Side-chain replacements in a minibinder for peptidyl-tRNA hydrolase

The target is peptidyl-tRNA hydrolase, with this sequence: MGKIVEYILVNKELNMGVGKIAGQVAHVQTVIDNKIFELDDKIYFLSEEILDEDIMDTRFAKEKELINNYYDWFHTGPQTKIILRAKEKDLLKAIDMGAIYIIDKGLTEIPPGSLTAVGFFPQPKDNLVDFTKKFQLL

The starting design is an 85-residue minibinder: PRGRFNFSKDQFDKTVAFIKKQGVPEVVMPEYKQEGDSYIVEFNSSNIGELSDEDLDALLDIMYGILKFAKRNFGNNFSVRRVED

The binder lays its second helix against a largely helical patch of the target. Its Leu60, Met63, Tyr64 and Leu67 cover the target's Phe45, Leu46, Ile50 and Phe60, with salt bridges alongside, while its fourth strand reaches target Glu49 and Asp52.

All structures and binding outcomes here are computed predictions, not measurements. Each mutant is built on the best binder so far, called the reference, and compared with it.

1. The first mutant has phenylalanine in place of Ile48, a loop residue grazing target Leu51, and tyrosine in place of Leu67, which rests on target Phe45. The predicted direction for binding is upward, and this becomes the reference. Phe48 settles against target Leu51 and Tyr67 keeps the old contact, though binder Arg82 leaves target Ile50. The rings may bury more surface, but neither can be credited alone.

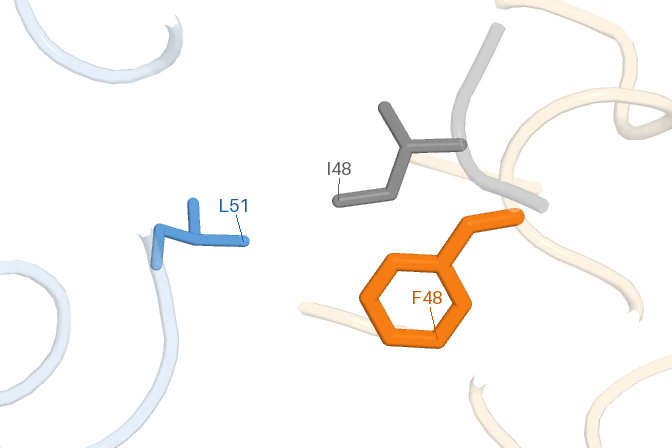
Phenylalanine in place of Ile48 beside target Leu51, with the old side chain gray, the new one orange and the target residue blue. Each close-up shows one of several predicted models, with close polar atoms joined by dashes; only those that persist from model to model count as bonds in the text.

2. Glutamate goes in place of both Asp53 and Leu56, helix residues that respectively pair with and lean on target Arg59. With these replacements, the reference is roughly matched in predicted binding, and it stays. Glu53 finds no lasting partner and Glu56 only brushes the arginine. The contacts do not explain why these losses cost so little.

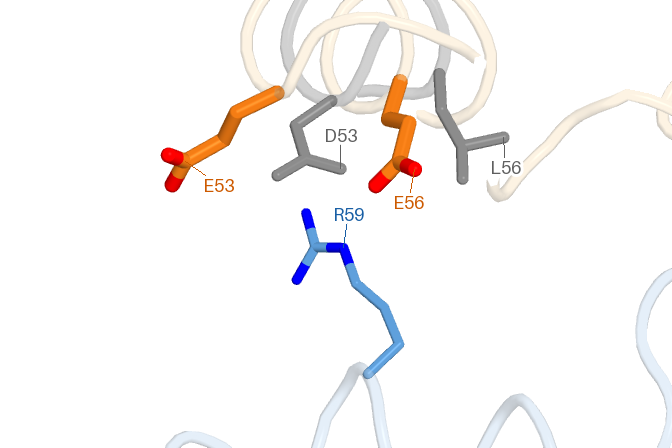
Glutamates in place of Leu56 and Asp53, with target Arg59.

3. Next come phenylalanine in place of Tyr64 and isoleucine in place of Arg82. The tyrosine lies against target Glu38, Asp41, Lys42 and Phe45, hydrogen bonding to the first two; the arginine, on the fourth strand, bonds to the target's backbone and Asp52. Predicted affinity trails that of the reference. Phe64 keeps its packing and Ile82 touches target Glu49, but the polar bonds vanish at both sites, which probably accounts for the drop.

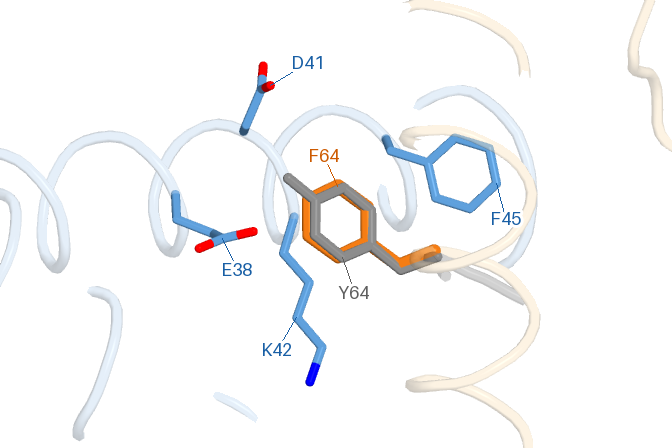
Phenylalanine in place of Tyr64, with target Glu38, Asp41, Lys42 and Phe45.

4. This mutant puts histidine in place of Tyr64, in that same niche, and arginine in place of Lys68, the helix's partner for target Glu38. Modelled binding moves downward. Arg68 preserves the salt bridge and His64 still bonds to target Asp41, but the smaller ring no longer reaches target Glu38. That shorter reach is a plausible cause, though it is not tested alone.

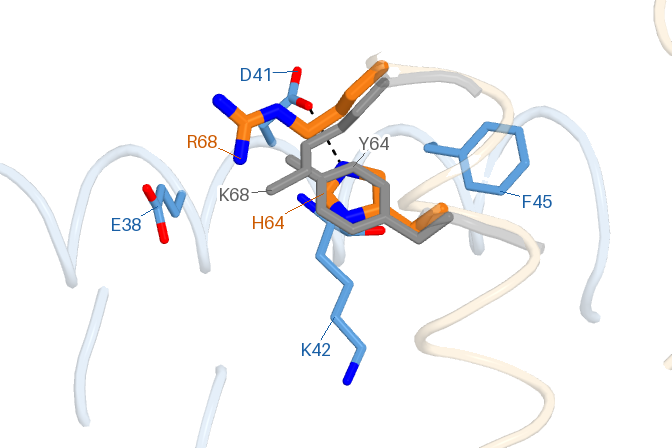
Histidine in place of Tyr64 and arginine in place of Lys68, with target Glu38, Asp41, Lys42 and Phe45.

5. Leucine in place of Ser45 and arginine in place of Gly49 alter two loop positions that have no stable contact with the target. With this pair, the reference is predicted to be outperformed, and the mutant takes over. Leu45 meets target Ile50, while Arg49 pairs with target Asp54 and lies along Ile55. The loop seems to widen the interface by matching both greasy and acidic neighbors.

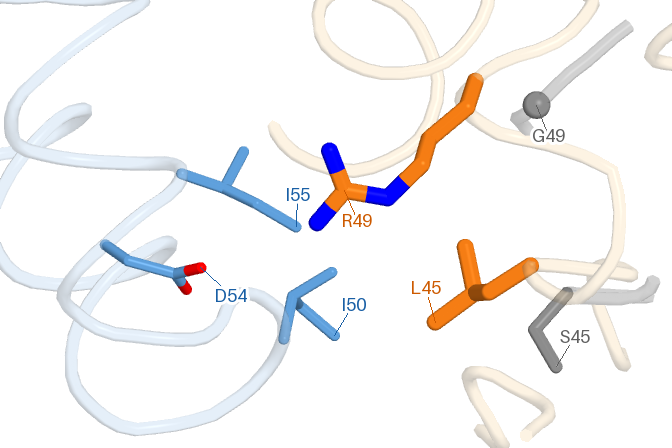
Arginine in place of Gly49 and leucine in place of Ser45, with target Ile50, Asp54 and Ile55.

6. Tyrosine goes in place of Leu60, which faces target Leu46, Leu51 and Phe60, and methionine in place of Val80, a strand residue on target Phe45. The expected affinity falls short of the reference's. Both larger side chains touch more of the target, yet binder Tyr64 loses its packing against target Glu38, and binder Arg82 its backbone bond to target Glu49. The added bulk may push these neighbors out of position.

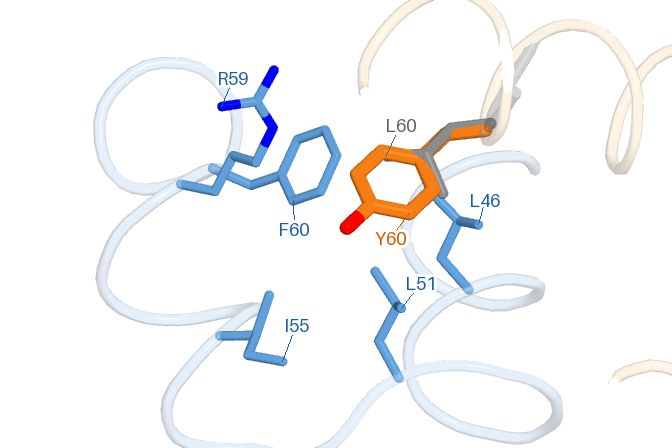
Tyrosine in place of Leu60, with target Leu46, Leu51, Ile55, Arg59 and Phe60.

7. Glutamate in place of Lys68 and phenylalanine in place of Arg82 change the partners of target Glu38 and Asp52. The computed direction for binding is steeply downward. Glu68 has no steady contact, and Phe82 merely rests on target Ile50, without the backbone bonds. Losing both salt bridges and bringing a negative charge to an acidic surface probably outweighs the new bridges that form elsewhere.

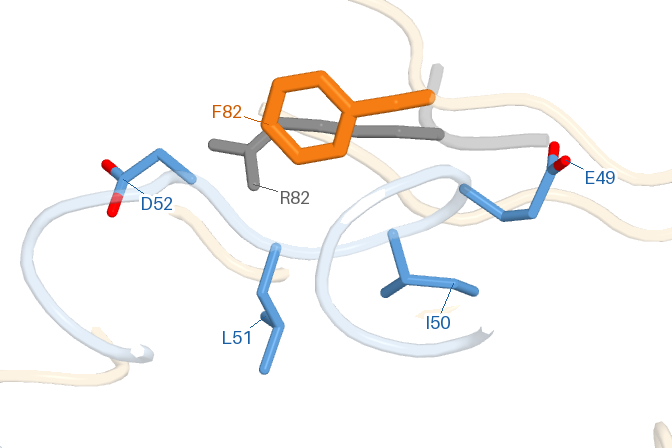
Phenylalanine in place of Arg82, with target Glu49, Ile50, Leu51 and Asp52.

8. Isoleucine returns in place of Phe48, which now covers target Leu51 and Ile55, and phenylalanine goes in place of Leu56, which leans on target Arg59. Once both are made, the reference is beaten in predicted binding, so both carry forward. Ile48 makes only glancing contact, but Phe56 spreads across target Ile55, Arg59 and Phe60. Binder Arg49 also gains a bridge to target Asp52, while binder Asp57 loses its bridge to target Arg59. A ring may be more useful at 56 than at 48.

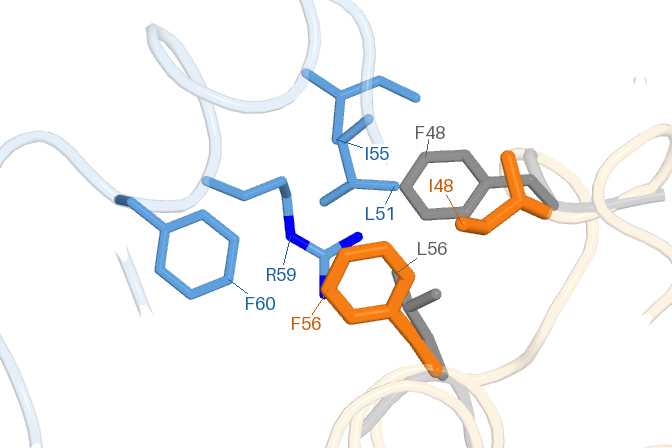
Phenylalanine in place of Leu56 and isoleucine in place of Phe48, with target Leu51, Ile55, Arg59 and Phe60.

9. This mutant has arginine in place of Asp53, which pairs with target Arg59, and lysine in place of Tyr64, which spans the target's helix from Glu38 to Phe45. Its predicted affinity lags far behind the reference's. No reliable bound arrangement emerges, so new contacts cannot be described. Removing the ring and setting positive charges near target Arg59 and Lys42 could both contribute.

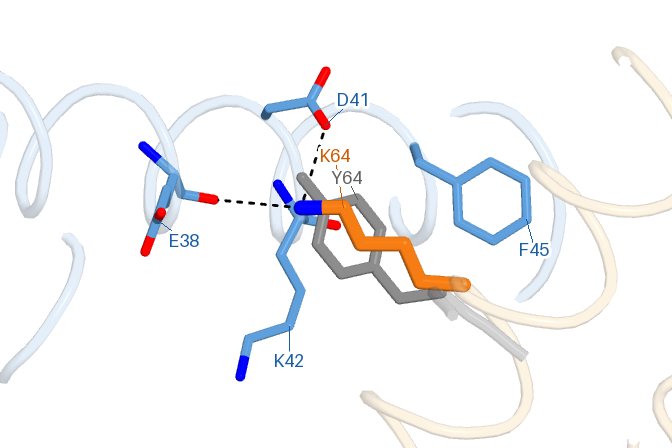
Lysine in place of Tyr64, with target Glu38, Asp41, Lys42 and Phe45.

10. Valine goes in place of Leu45, which touches target Ile50, and aspartate in place of Phe56, which covers target Ile55, Arg59 and Phe60. Predicted binding heads downward. Val45 loses its hold, and Asp56 forms a salt bridge with target Arg59 but gives up the hydrophobic neighbors. The charge pair apparently cannot repay the packing lost at both sites.

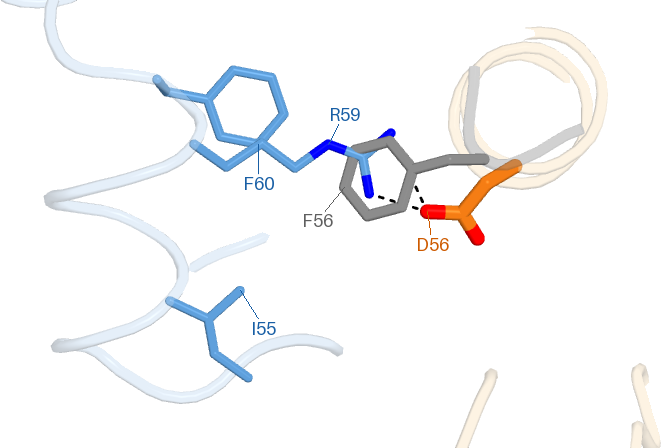
Aspartate in place of Phe56, with target Ile55, Arg59 and Phe60.

11. Lysine in place of Arg49 changes the loop residue that bridges to target Asp52 and Asp54 and lies on Ile55. If this replacement is made, the reference is about equalled in modelled binding, so arginine stays. Lys49 keeps target Asp54 and Ile55, suggesting that the second salt bridge adds little.

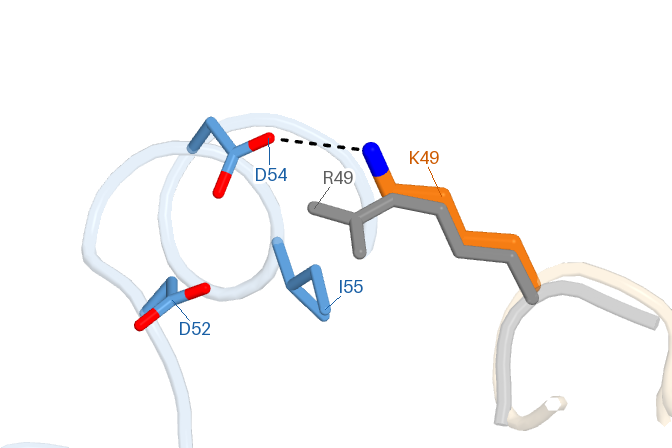
Lysine in place of Arg49, with target Asp52, Asp54 and Ile55.

12. Histidine again stands in place of Tyr64, the partner of target Glu38 and Asp41, now with asparagine in place of Arg81, a strand residue skimming target Glu49. The computed affinity is below that of the reference. Asn81 is just as peripheral, while His64 keeps its bond to target Asp41 and loses Glu38. The repeat points toward tyrosine's reach, though neither histidine mutant isolates it.

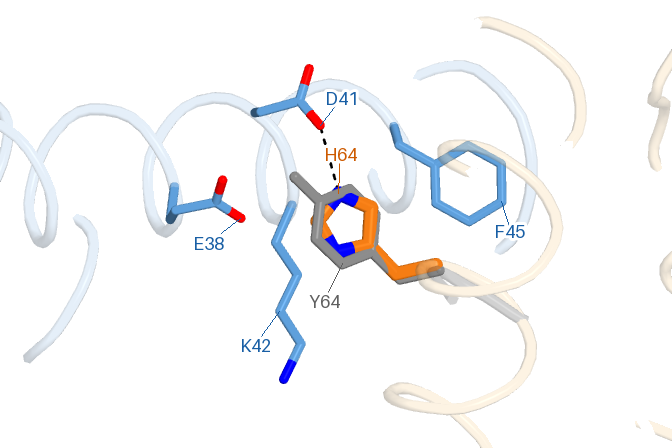
Histidine in place of Tyr64, with target Glu38, Asp41, Lys42 and Phe45.

13. Tyrosine in place of Phe56 adds a hydroxyl to the ring lying on target Ile55, Arg59 and Phe60. The expected effect on binding is downward. Tyr56 retains only the arginine contact. The hydroxyl is probably costly to bury among hydrophobic side chains, shifting the ring off them.

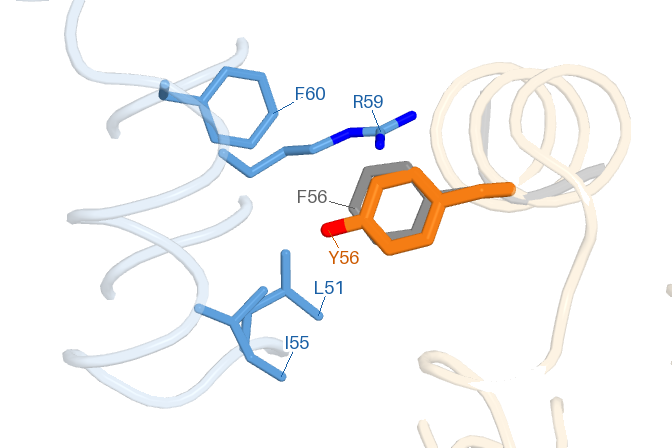
Tyrosine in place of Phe56, with target Leu51, Ile55, Arg59 and Phe60.

14. Alanine in place of Leu60 shortens the side chain facing target Leu46, Leu51 and Phe60. With it, the reference is surpassed in predicted binding, and the mutant succeeds it. Ala60 hardly meets the target, but the backbones of binder Ile48 and Leu51 now hydrogen bond to target Arg59, and Ile48 rests against target Ile55. A small residue may let the loop settle closer, consistent with the crowding suspected for tyrosine here.

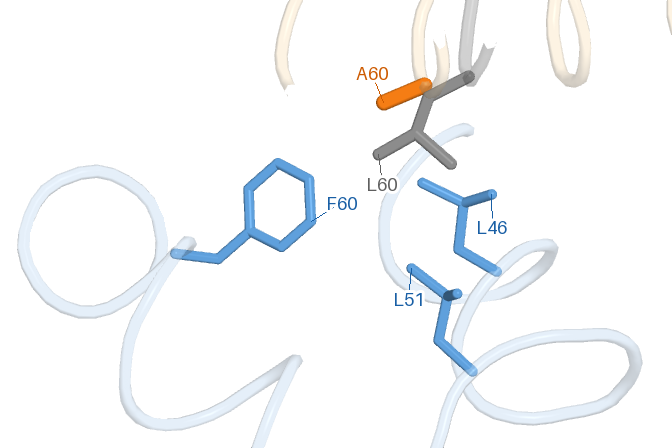
Alanine in place of Leu60, with target Leu46, Leu51 and Phe60.

15. Methionine goes in place of Phe5, a first-strand residue grazing target Phe45, and tryptophan in place of Lys68, which pairs with target Glu38. Modelled affinity trails the reference's. Met5 remains marginal, and Trp68 only brushes target Asp41. The missing salt bridge is the likelier cause, although an effect of Met5 cannot be excluded.

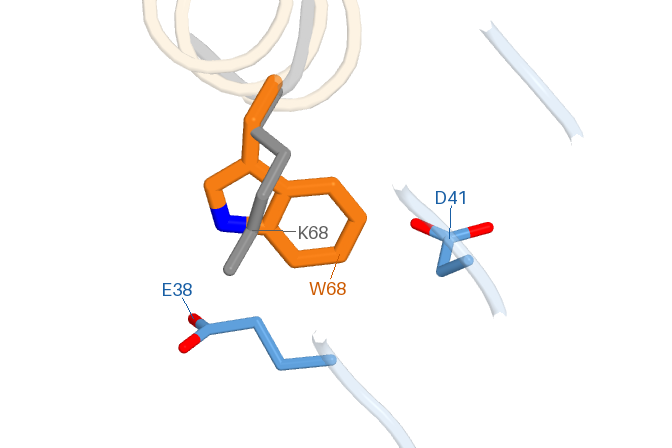
Tryptophan in place of Lys68, with target Glu38 and Asp41.

16. Valine stands in place of Leu45, now touching target Ile50 and Leu51, and leucine in place of Phe56, now spanning target Leu51, Ile55, Arg59 and Phe60. Predicted binding turns sharply downward. Val45 loses steady contact, Leu56 keeps only target Arg59 and Phe60, and binder Ile48 loses its backbone bond to that arginine. Together, the smaller side chains probably leave the hydrophobic patch underfilled.

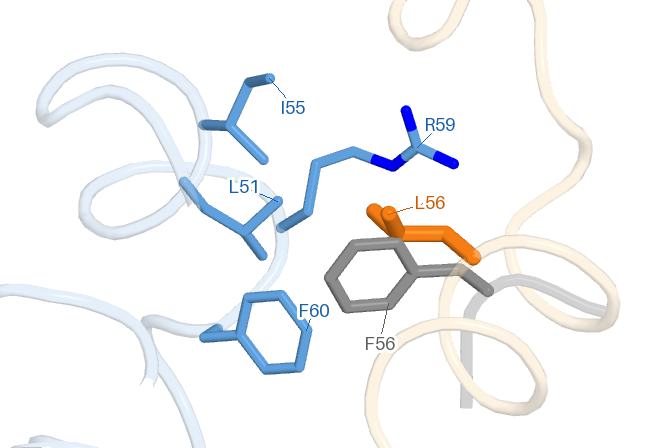
Leucine in place of Phe56, with target Leu51, Ile55, Arg59 and Phe60.

The best design overall is mutant 14: PRGRFNFSKDQFDKTVAFIKKQGVPEVVMPEYKQEGDSYIVEFNLSNIRELSDEDFDALADIMYGIYKFAKRNFGNNFSVRRVED

It differs from the start by Leu45, Arg49, Phe56, Ala60 and Tyr67. Its interface is modelled with confidence, and it is predicted to bind far better than the starting design.

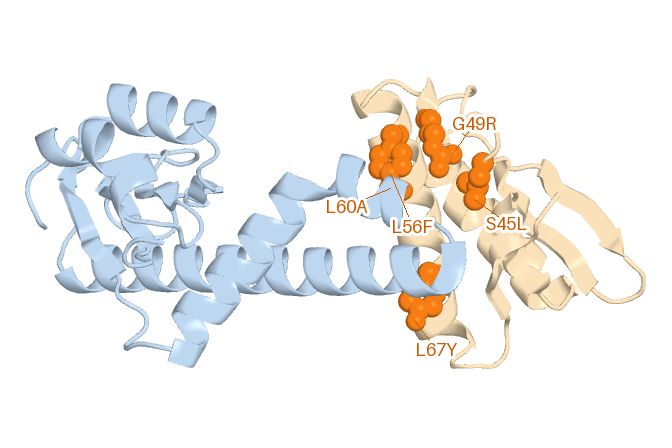
The whole final complex, with the target pale blue, the binder pale orange and side chains that differ from the start as orange spheres.

The predictions favor a binder that covers this target's hydrophobic patch and pairs with the charges around it. On the binder's helix, that means phenylalanine at 56, a small residue at 60, and tyrosine at 64 to combine packing with a hydrogen bond to target Asp41, supported by binder Met63 and Tyr67. In the loop, they favor leucine at 45 and either arginine or lysine at 49. Binder Lys68 and Arg82 answer target Glu38 and Asp52, with the arginine also holding the target's backbone.

The clearest thing to avoid is a hydroxyl on the ring at 56. Paired replacements also argue against extra bulk at 60 and 80, shrinking 45 and 56 together, replacing Tyr64, and removing the positive charges at 68 and 82.